# Substitutions in a minibinder against a pentapeptide repeat-containing protein

The target is a bacterial pentapeptide repeat-containing protein.

Target sequence: MLRQEDVDSFNASRDSLDTTELTGGDYRGRDLRKMNARGLDFSNAYFRNCDLSGIDFRETNLEGASLMDAKVSGVYFPAELSADEIRLSLDHGTRLRYTQS

Starting binder sequence: SKERIELTILAIDSFGSFESAEAAINFFKKVVKEFSGSKKAVKLAKEIIKLTKKVGLSKSPGHAKEINKLLKQLKKALRAQ

Folding the sequences together gives this model.
Amino acid sequence: MLRQEDVDSFNASRDSLDTTELTGGDYRGRDLRKMNARGLDFSNAYFRNCDLSGIDFRETNLEGASLMDAKVSGVYFPAELSADEIRLSLDHGTRLRYTQS
Amino acid sequence: SKERIELTILAIDSFGSFESAEAAINFFKKVVKEFSGSKKAVKLAKEIIKLTKKVGLSKSPGHAKEINKLLKQLKKALRAQ
């Protein structure tokens, strides 16, 4: 789906998507700018070397995702992710861990 | 700096969550370079690299016990900086 299609096609058809199809996905090296991520479950996904610039992830599950070397200029991250967790994932490829409550 | 040490410790706490063994190895190589003034930290980071190259991110009980001991010792050495 997203791994094989451009972002515009994904955005047009995402309402019919089984959200479990995205978990653990390998998106490494993709340009994903303009993706509508609202309500999607990208837990455990690999975003290494992706261009994620400008994406709004505030209503997206990113727990366990990896961001190594991704471009994240202008990204809105979920409030559950600390800046330190995001920095570590960008720099070292650690999986994102949500703040416990 | 204290901030850099705390960020390094936070990453060490994520050892089992590195995306790959290569990512873990590269992280500990950066620890060796950044903390070269501590012979103890360098020795421990190099041992972690050696073990990770040998068995990867294996979750076997024997490997987990050995690696967690080294990680604990490394964190202690870093806090002593």

Every structure and binding outcome described here comes from computation rather than from experiment.

Step 1. Binder serine 17, in helix 1, is changed to tyrosine. The serine shares a backbone-to-backbone hydrogen bond with target Arg95. Predicted affinity is far higher, and the variant becomes the baseline. Tyr17 keeps the bond and also packs against target Arg97. An aromatic ring offers an arginine a broad surface that serine lacks, which probably explains the gain.

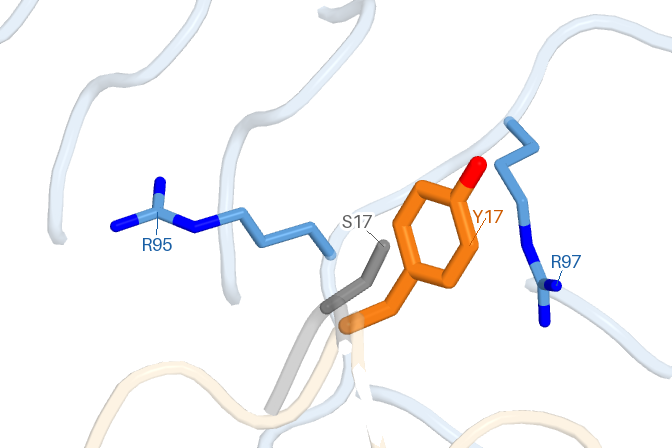
Binder serine 17 to tyrosine, with the old side chain in gray, the new one in orange, and target Arg95 and Arg97 in blue. Each close-up shows one of several predicted models, with close polar atoms joined by dashes; the text counts only contacts that most of the models share.

Step 2. The substitution is lysine 59 to leucine, at a binder loop position with no steady target contact. Computed binding is about the same, so the baseline stands. Leu59 does not engage the target either, and the lost charge appears to matter little.

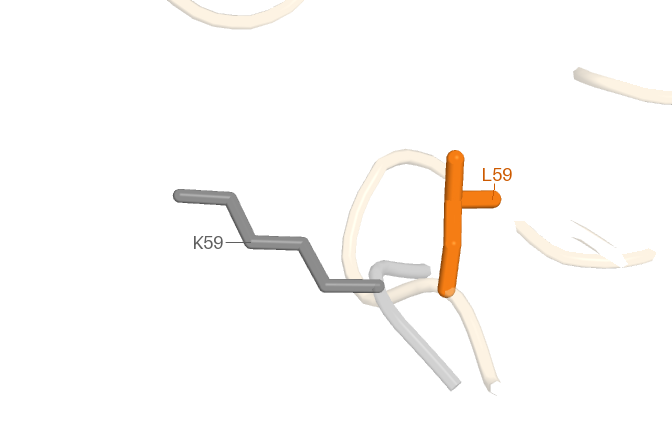
Binder lysine 59 to leucine, with no target residue near enough to draw.

Step 3. Binder aspartate 13, which lies in helix 1 but makes no lasting contact with the target, is changed to glutamate. Predicted affinity is essentially unchanged, and Asp13 is retained. The longer side chain carries the same charge and still finds no partner.

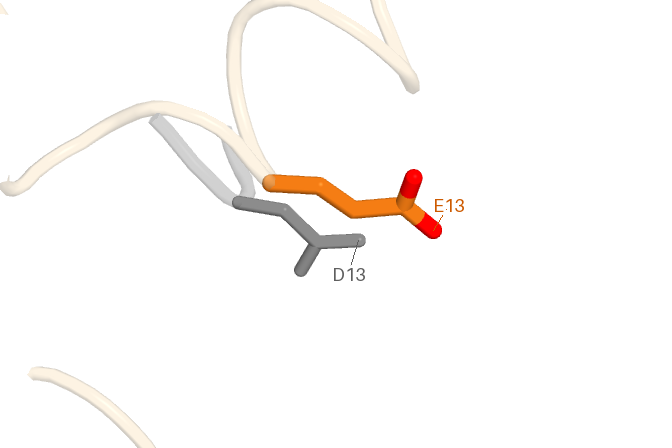
Binder aspartate 13 to glutamate, with no target residue in drawing range.

Step 4. In binder helix 2, lysine 30 is changed to leucine. The lysine donates a hydrogen bond to the backbone of target Asp91. The variant is predicted to bind more weakly and is set aside. Leu30 only grazes target His92, and its hydrocarbon side chain cannot replace the hydrogen bond, a likely source of the loss.

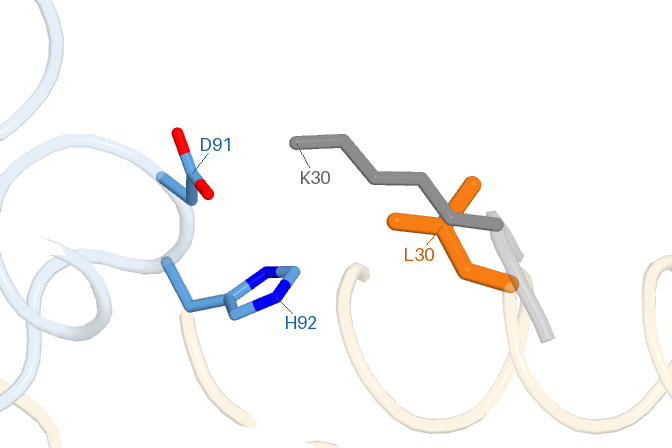
Binder lysine 30 to leucine, beside target Asp91 and His92.

Step 5. Binder tyrosine 17, which rests on target Arg97 and bonds to the backbone of target Arg95, is changed to aspartate. Computed binding goes down sharply, so Tyr17 stays. Asp17 preserves the backbone bond but loses the packing on Arg97, and binder Phe18 no longer packs against target His92. The acid forms no salt bridge with either arginine, suggesting that this position rewards packing surface more than opposite charge.

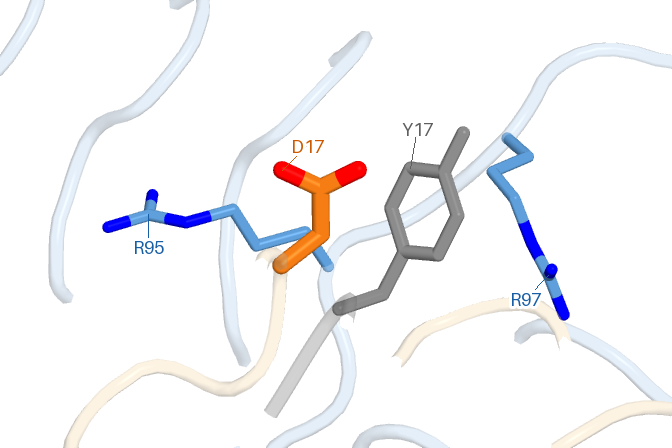
Binder tyrosine 17 to aspartate, with target Arg95 and Arg97.

Step 6. Two substitutions enter binder helix 1 together: isoleucine 12 to valine and glycine 16 to phenylalanine. Neither original residue has a steady target contact. The pair comes out ahead in the prediction, and both are carried into the baseline. Val12 and Phe16 also lack such contacts, so the interface does not explain the gain, and neither can be credited separately.

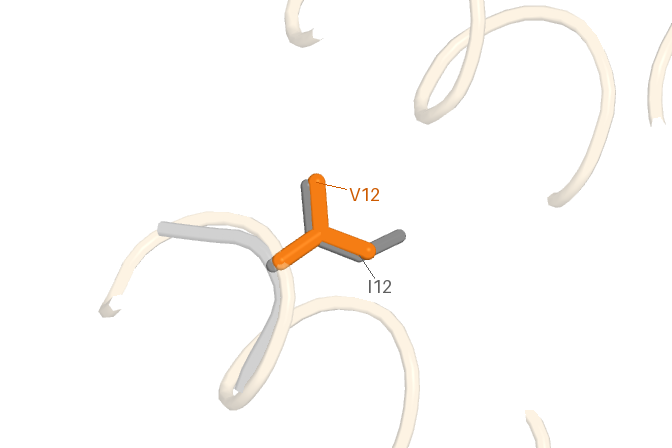
Binder isoleucine 12 to valine, with no target residue close enough to show.

Step 7. Binder glutamate 19, in the loop after helix 1, is changed to glutamine. The glutamate packs against target Tyr46, Ser66 and Gly93, forms a salt bridge with target Arg48, and hydrogen bonds to Ser66 and, backbone to backbone, to Gly93. Predicted affinity is far lower, and Glu19 is kept. The variant cannot be placed reliably on the target. Because glutamine is similar in size but neutral, the charge pairing with Arg48 is probably central to this anchor.

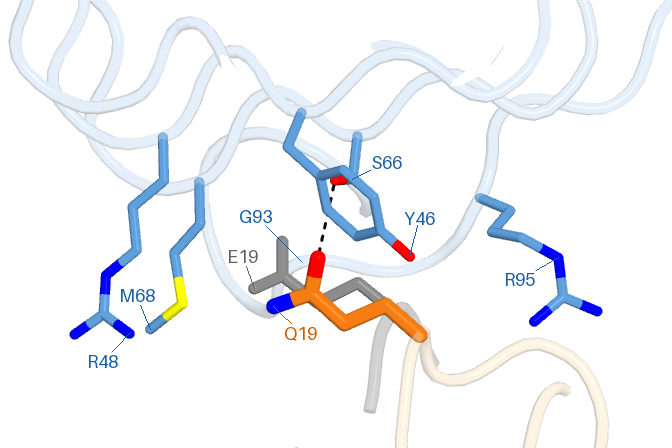
Binder glutamate 19 to glutamine, among target Tyr46, Arg48, Ser66, Met68, Gly93 and Arg95.

Step 8. This step combines binder leucine 7 to valine with lysine 30 to arginine. Leu7, in helix 1, lies against target Arg87, while Lys30 in the current baseline only brushes target Asp91 and His92. The combination is computed to be unfavorable and is dropped. Val7 makes only glancing contact with target Arg87 and Leu88, and Arg30 hydrogen bonds to His92. Packing lost with the shorter valine may outweigh the new bond, though the two effects are not separated.

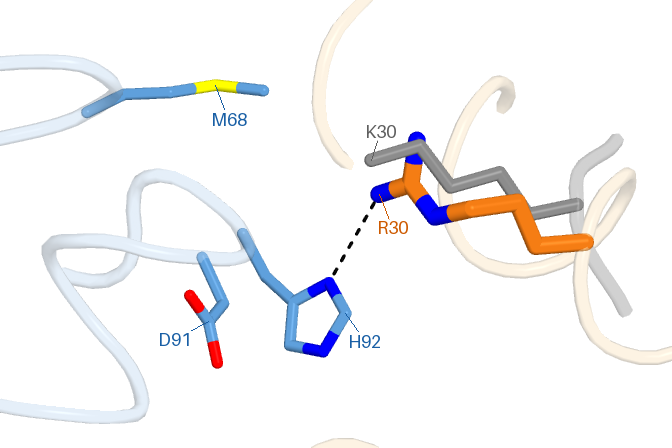
Binder lysine 30 to arginine, with target Met68, Asp91 and His92.

Step 9. Binder phenylalanine 18, a loop residue seated against target His92 and Thr94, is changed to asparagine. The variant falls far behind in the prediction, leaving the baseline in place. Its bound position is uncertain, so new contacts cannot be assigned. A small polar amide probably cannot cover the surface that the ring occupies.

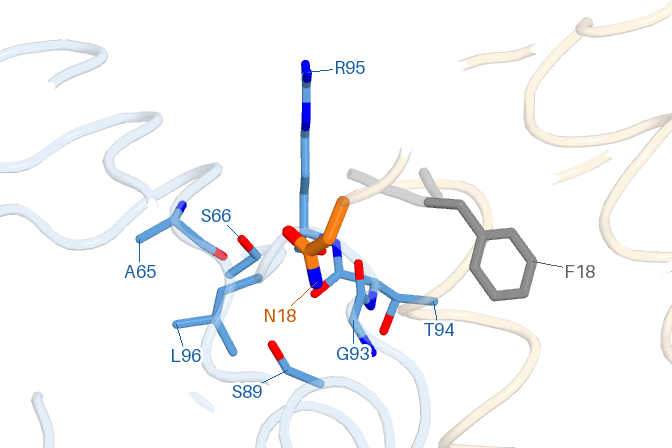
Binder phenylalanine 18 to asparagine, overlaid on the baseline pose, with nearby target residues including Ser66, Gly93, Thr94 and Arg95.

Step 10. In binder helix 2, phenylalanine 27 is changed to threonine. The phenyl ring packs against target His92. This design is predicted to bind much more weakly and is not adopted. No dependable bound arrangement emerges. Threonine is short and less suited to helices, so it plausibly fails to support His92 as the ring does.

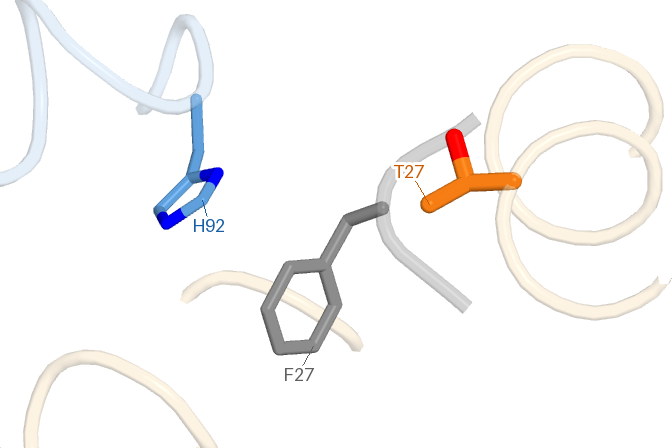
Binder phenylalanine 27 to threonine, superimposed on the baseline pose beside target His92.

Step 11. Binder glutamate 6, in helix 1 and without a steady target partner, is changed to arginine. Computed binding goes up, and Arg6 joins the baseline. It forms a salt bridge with Asp84 on a target helix. Replacing a negative side chain with a long positive one near this acid likely accounts for the improvement.

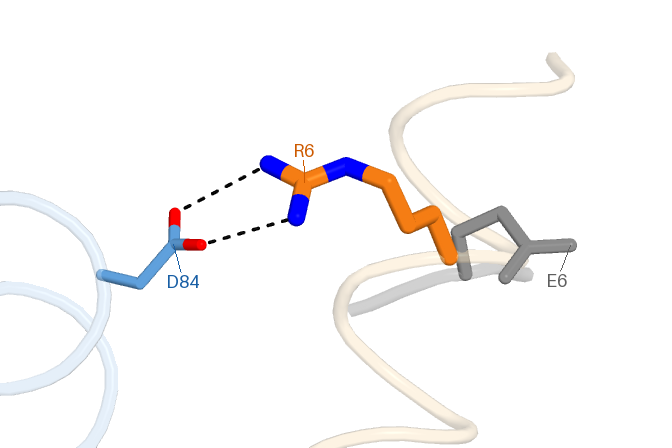
Binder glutamate 6 to arginine, with target Asp84.

Step 12. The substitution is glycine 62 to proline in binder helix 4, where the glycine has no persistent target contact. The prediction is about level with the baseline, which keeps Gly62. Pro62 adds no contact, and its backbone restriction seems to have little bearing on the interface.

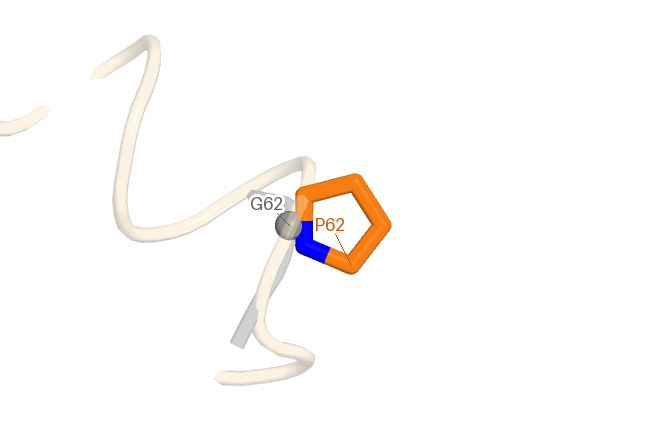
Binder glycine 62 to proline, with no target residue near enough to appear.

Step 13. Binder alanine 11 is changed to aspartate, together with phenylalanine 27 to methionine. Ala11, in helix 1, lightly touches target Leu88 and His92, and Phe27 rests on that same histidine. Predicted affinity is much lower, and neither substitution is kept. The variant has no well-defined placement on the target. A charge beside nonpolar Leu88, the loss of the ring, or both could be responsible.

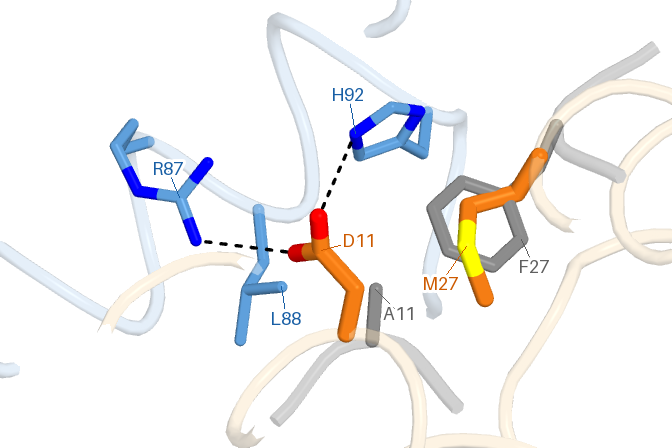
Binder alanine 11 to aspartate and phenylalanine 27 to methionine, with target Arg87, Leu88 and His92.

Step 14. Binder phenylalanine 18 is changed to tryptophan and phenylalanine 27 to tyrosine. Both original rings contact target His92, and Phe18 also meets target Thr94. The pair is computed to be strongly unfavorable, so the baseline holds. The new rings keep those contacts, Trp18 adds target Gly93, and binder Leu7 and Ala11 gain packing on target Asp84 and Leu88, respectively. However, hydrogen bonds from binder Ser14 to target Arg97 and from binder Lys30 to the target Asp91 backbone disappear. The extra bulk may shift the binder, although neither substitution is isolated.

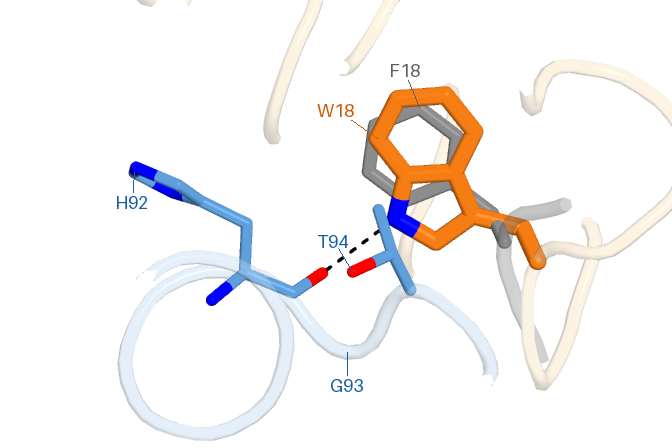
Binder phenylalanine 18 to tryptophan, with target His92, Gly93 and Thr94.

Step 15. Binder phenylalanine 27, packed against target His92, is changed to arginine. Computed binding goes down steeply, and Phe27 remains. Arg27 both packs against His92 and hydrogen bonds to it, but binder Glu19 loses its packing on target Tyr46, and binder Lys30 its bond to the target Asp91 backbone. A flexible, charged side chain here appears to disturb the wider interface.

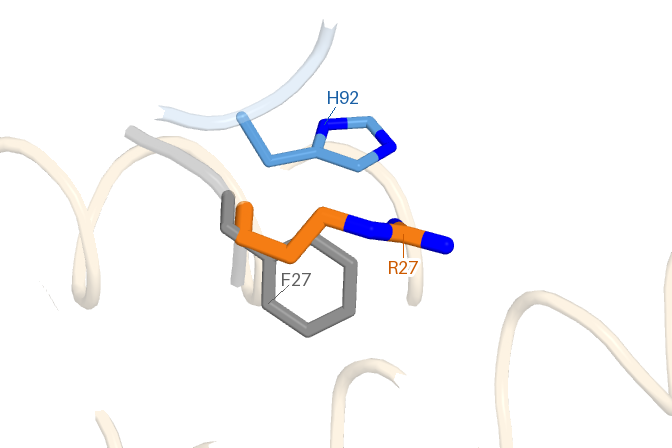
Binder phenylalanine 27 to arginine, next to target His92.

Step 16. Glutamate 47 to lysine, in binder helix 3, is paired with glycine 62 to proline, in helix 4. Neither original residue engages the target steadily. Predicted affinity hardly moves, and the baseline is unchanged. Lys47 and Pro62 likewise find no partners, which fits the neutral result.

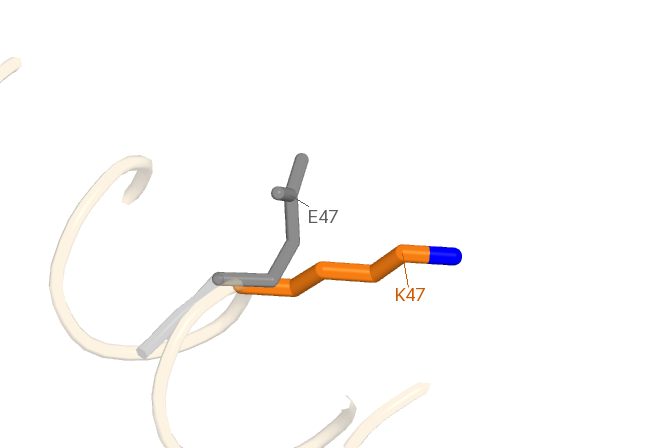
Binder glutamate 47 to lysine, with no target residue within drawing distance.

Step 17. Binder leucine 10, in helix 1, is changed to tyrosine. In the baseline it sits against target Asp84 and Leu88. The variant is predicted to bind about as tightly, so Leu10 is retained. Tyr10 keeps both contacts and adds packing and a hydrogen bond with target Glu85, while binder Ala11 settles against Leu88. Binder Glu3, however, comes close to Asp84, and repulsion between these acids may offset the additions.

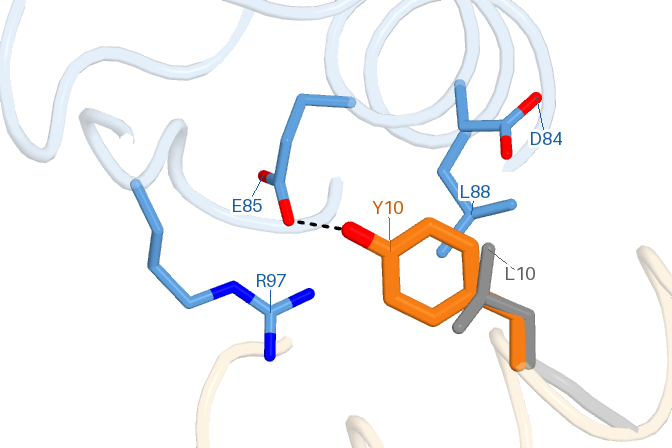
Binder leucine 10 to tyrosine, with target Asp84, Glu85, Leu88 and Arg97.

The best design in the series is the baseline set at step 11, which is predicted to bind far more tightly than the starting binder and has a confidently modelled interface. It carries glutamate 6 to arginine, isoleucine 12 to valine, glycine 16 to phenylalanine and serine 17 to tyrosine.

Final binder sequence: SKERIRLTILAVDSFFYFESAEAAINFFKKVVKEFSGSKKAVKLAKEIIKLTKKVGLSKSPGHAKEINKLLKQLKKALRAQ

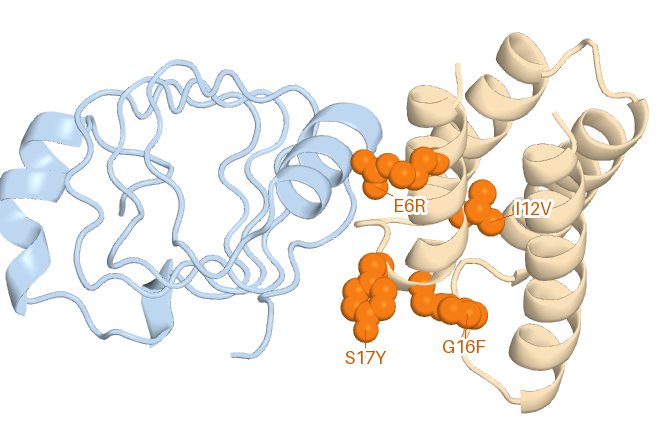
The final complex, with the target in pale blue, the binder in pale orange and side chains that differ from the start as orange spheres.

The predictions favor a binder whose residues 17 to 19 lie along the target loop from Gly93 to Arg97, held by backbone hydrogen bonds. They call for tyrosine at 17 against target Arg97, glutamate at 19 for target Arg48 and Ser66, and phenylalanines at 18 and 27 around target His92. Along the target helix, they favor arginine at binder position 6 opposite Asp84, leucine or tyrosine at 10 against Leu88, and lysine at 30 for the Asp91 backbone. Binder Ser14 hydrogen bonds to target Arg97 but is never varied, and binder Val12 and Phe16 are favored as a pair for reasons the contacts do not show.

The predictions disfavor neutralizing binder Glu19, placing aspartate at 17 or leucine at 30, and trading the ring at 18 or 27 for a polar or charged side chain. Enlarging both rings, shortening Leu7 and putting an acid at 11 are also suspect, though each is seen only in a double substitution. The substitutions tried at binder positions 13, 47, 59 and 62 leave computed binding about the same.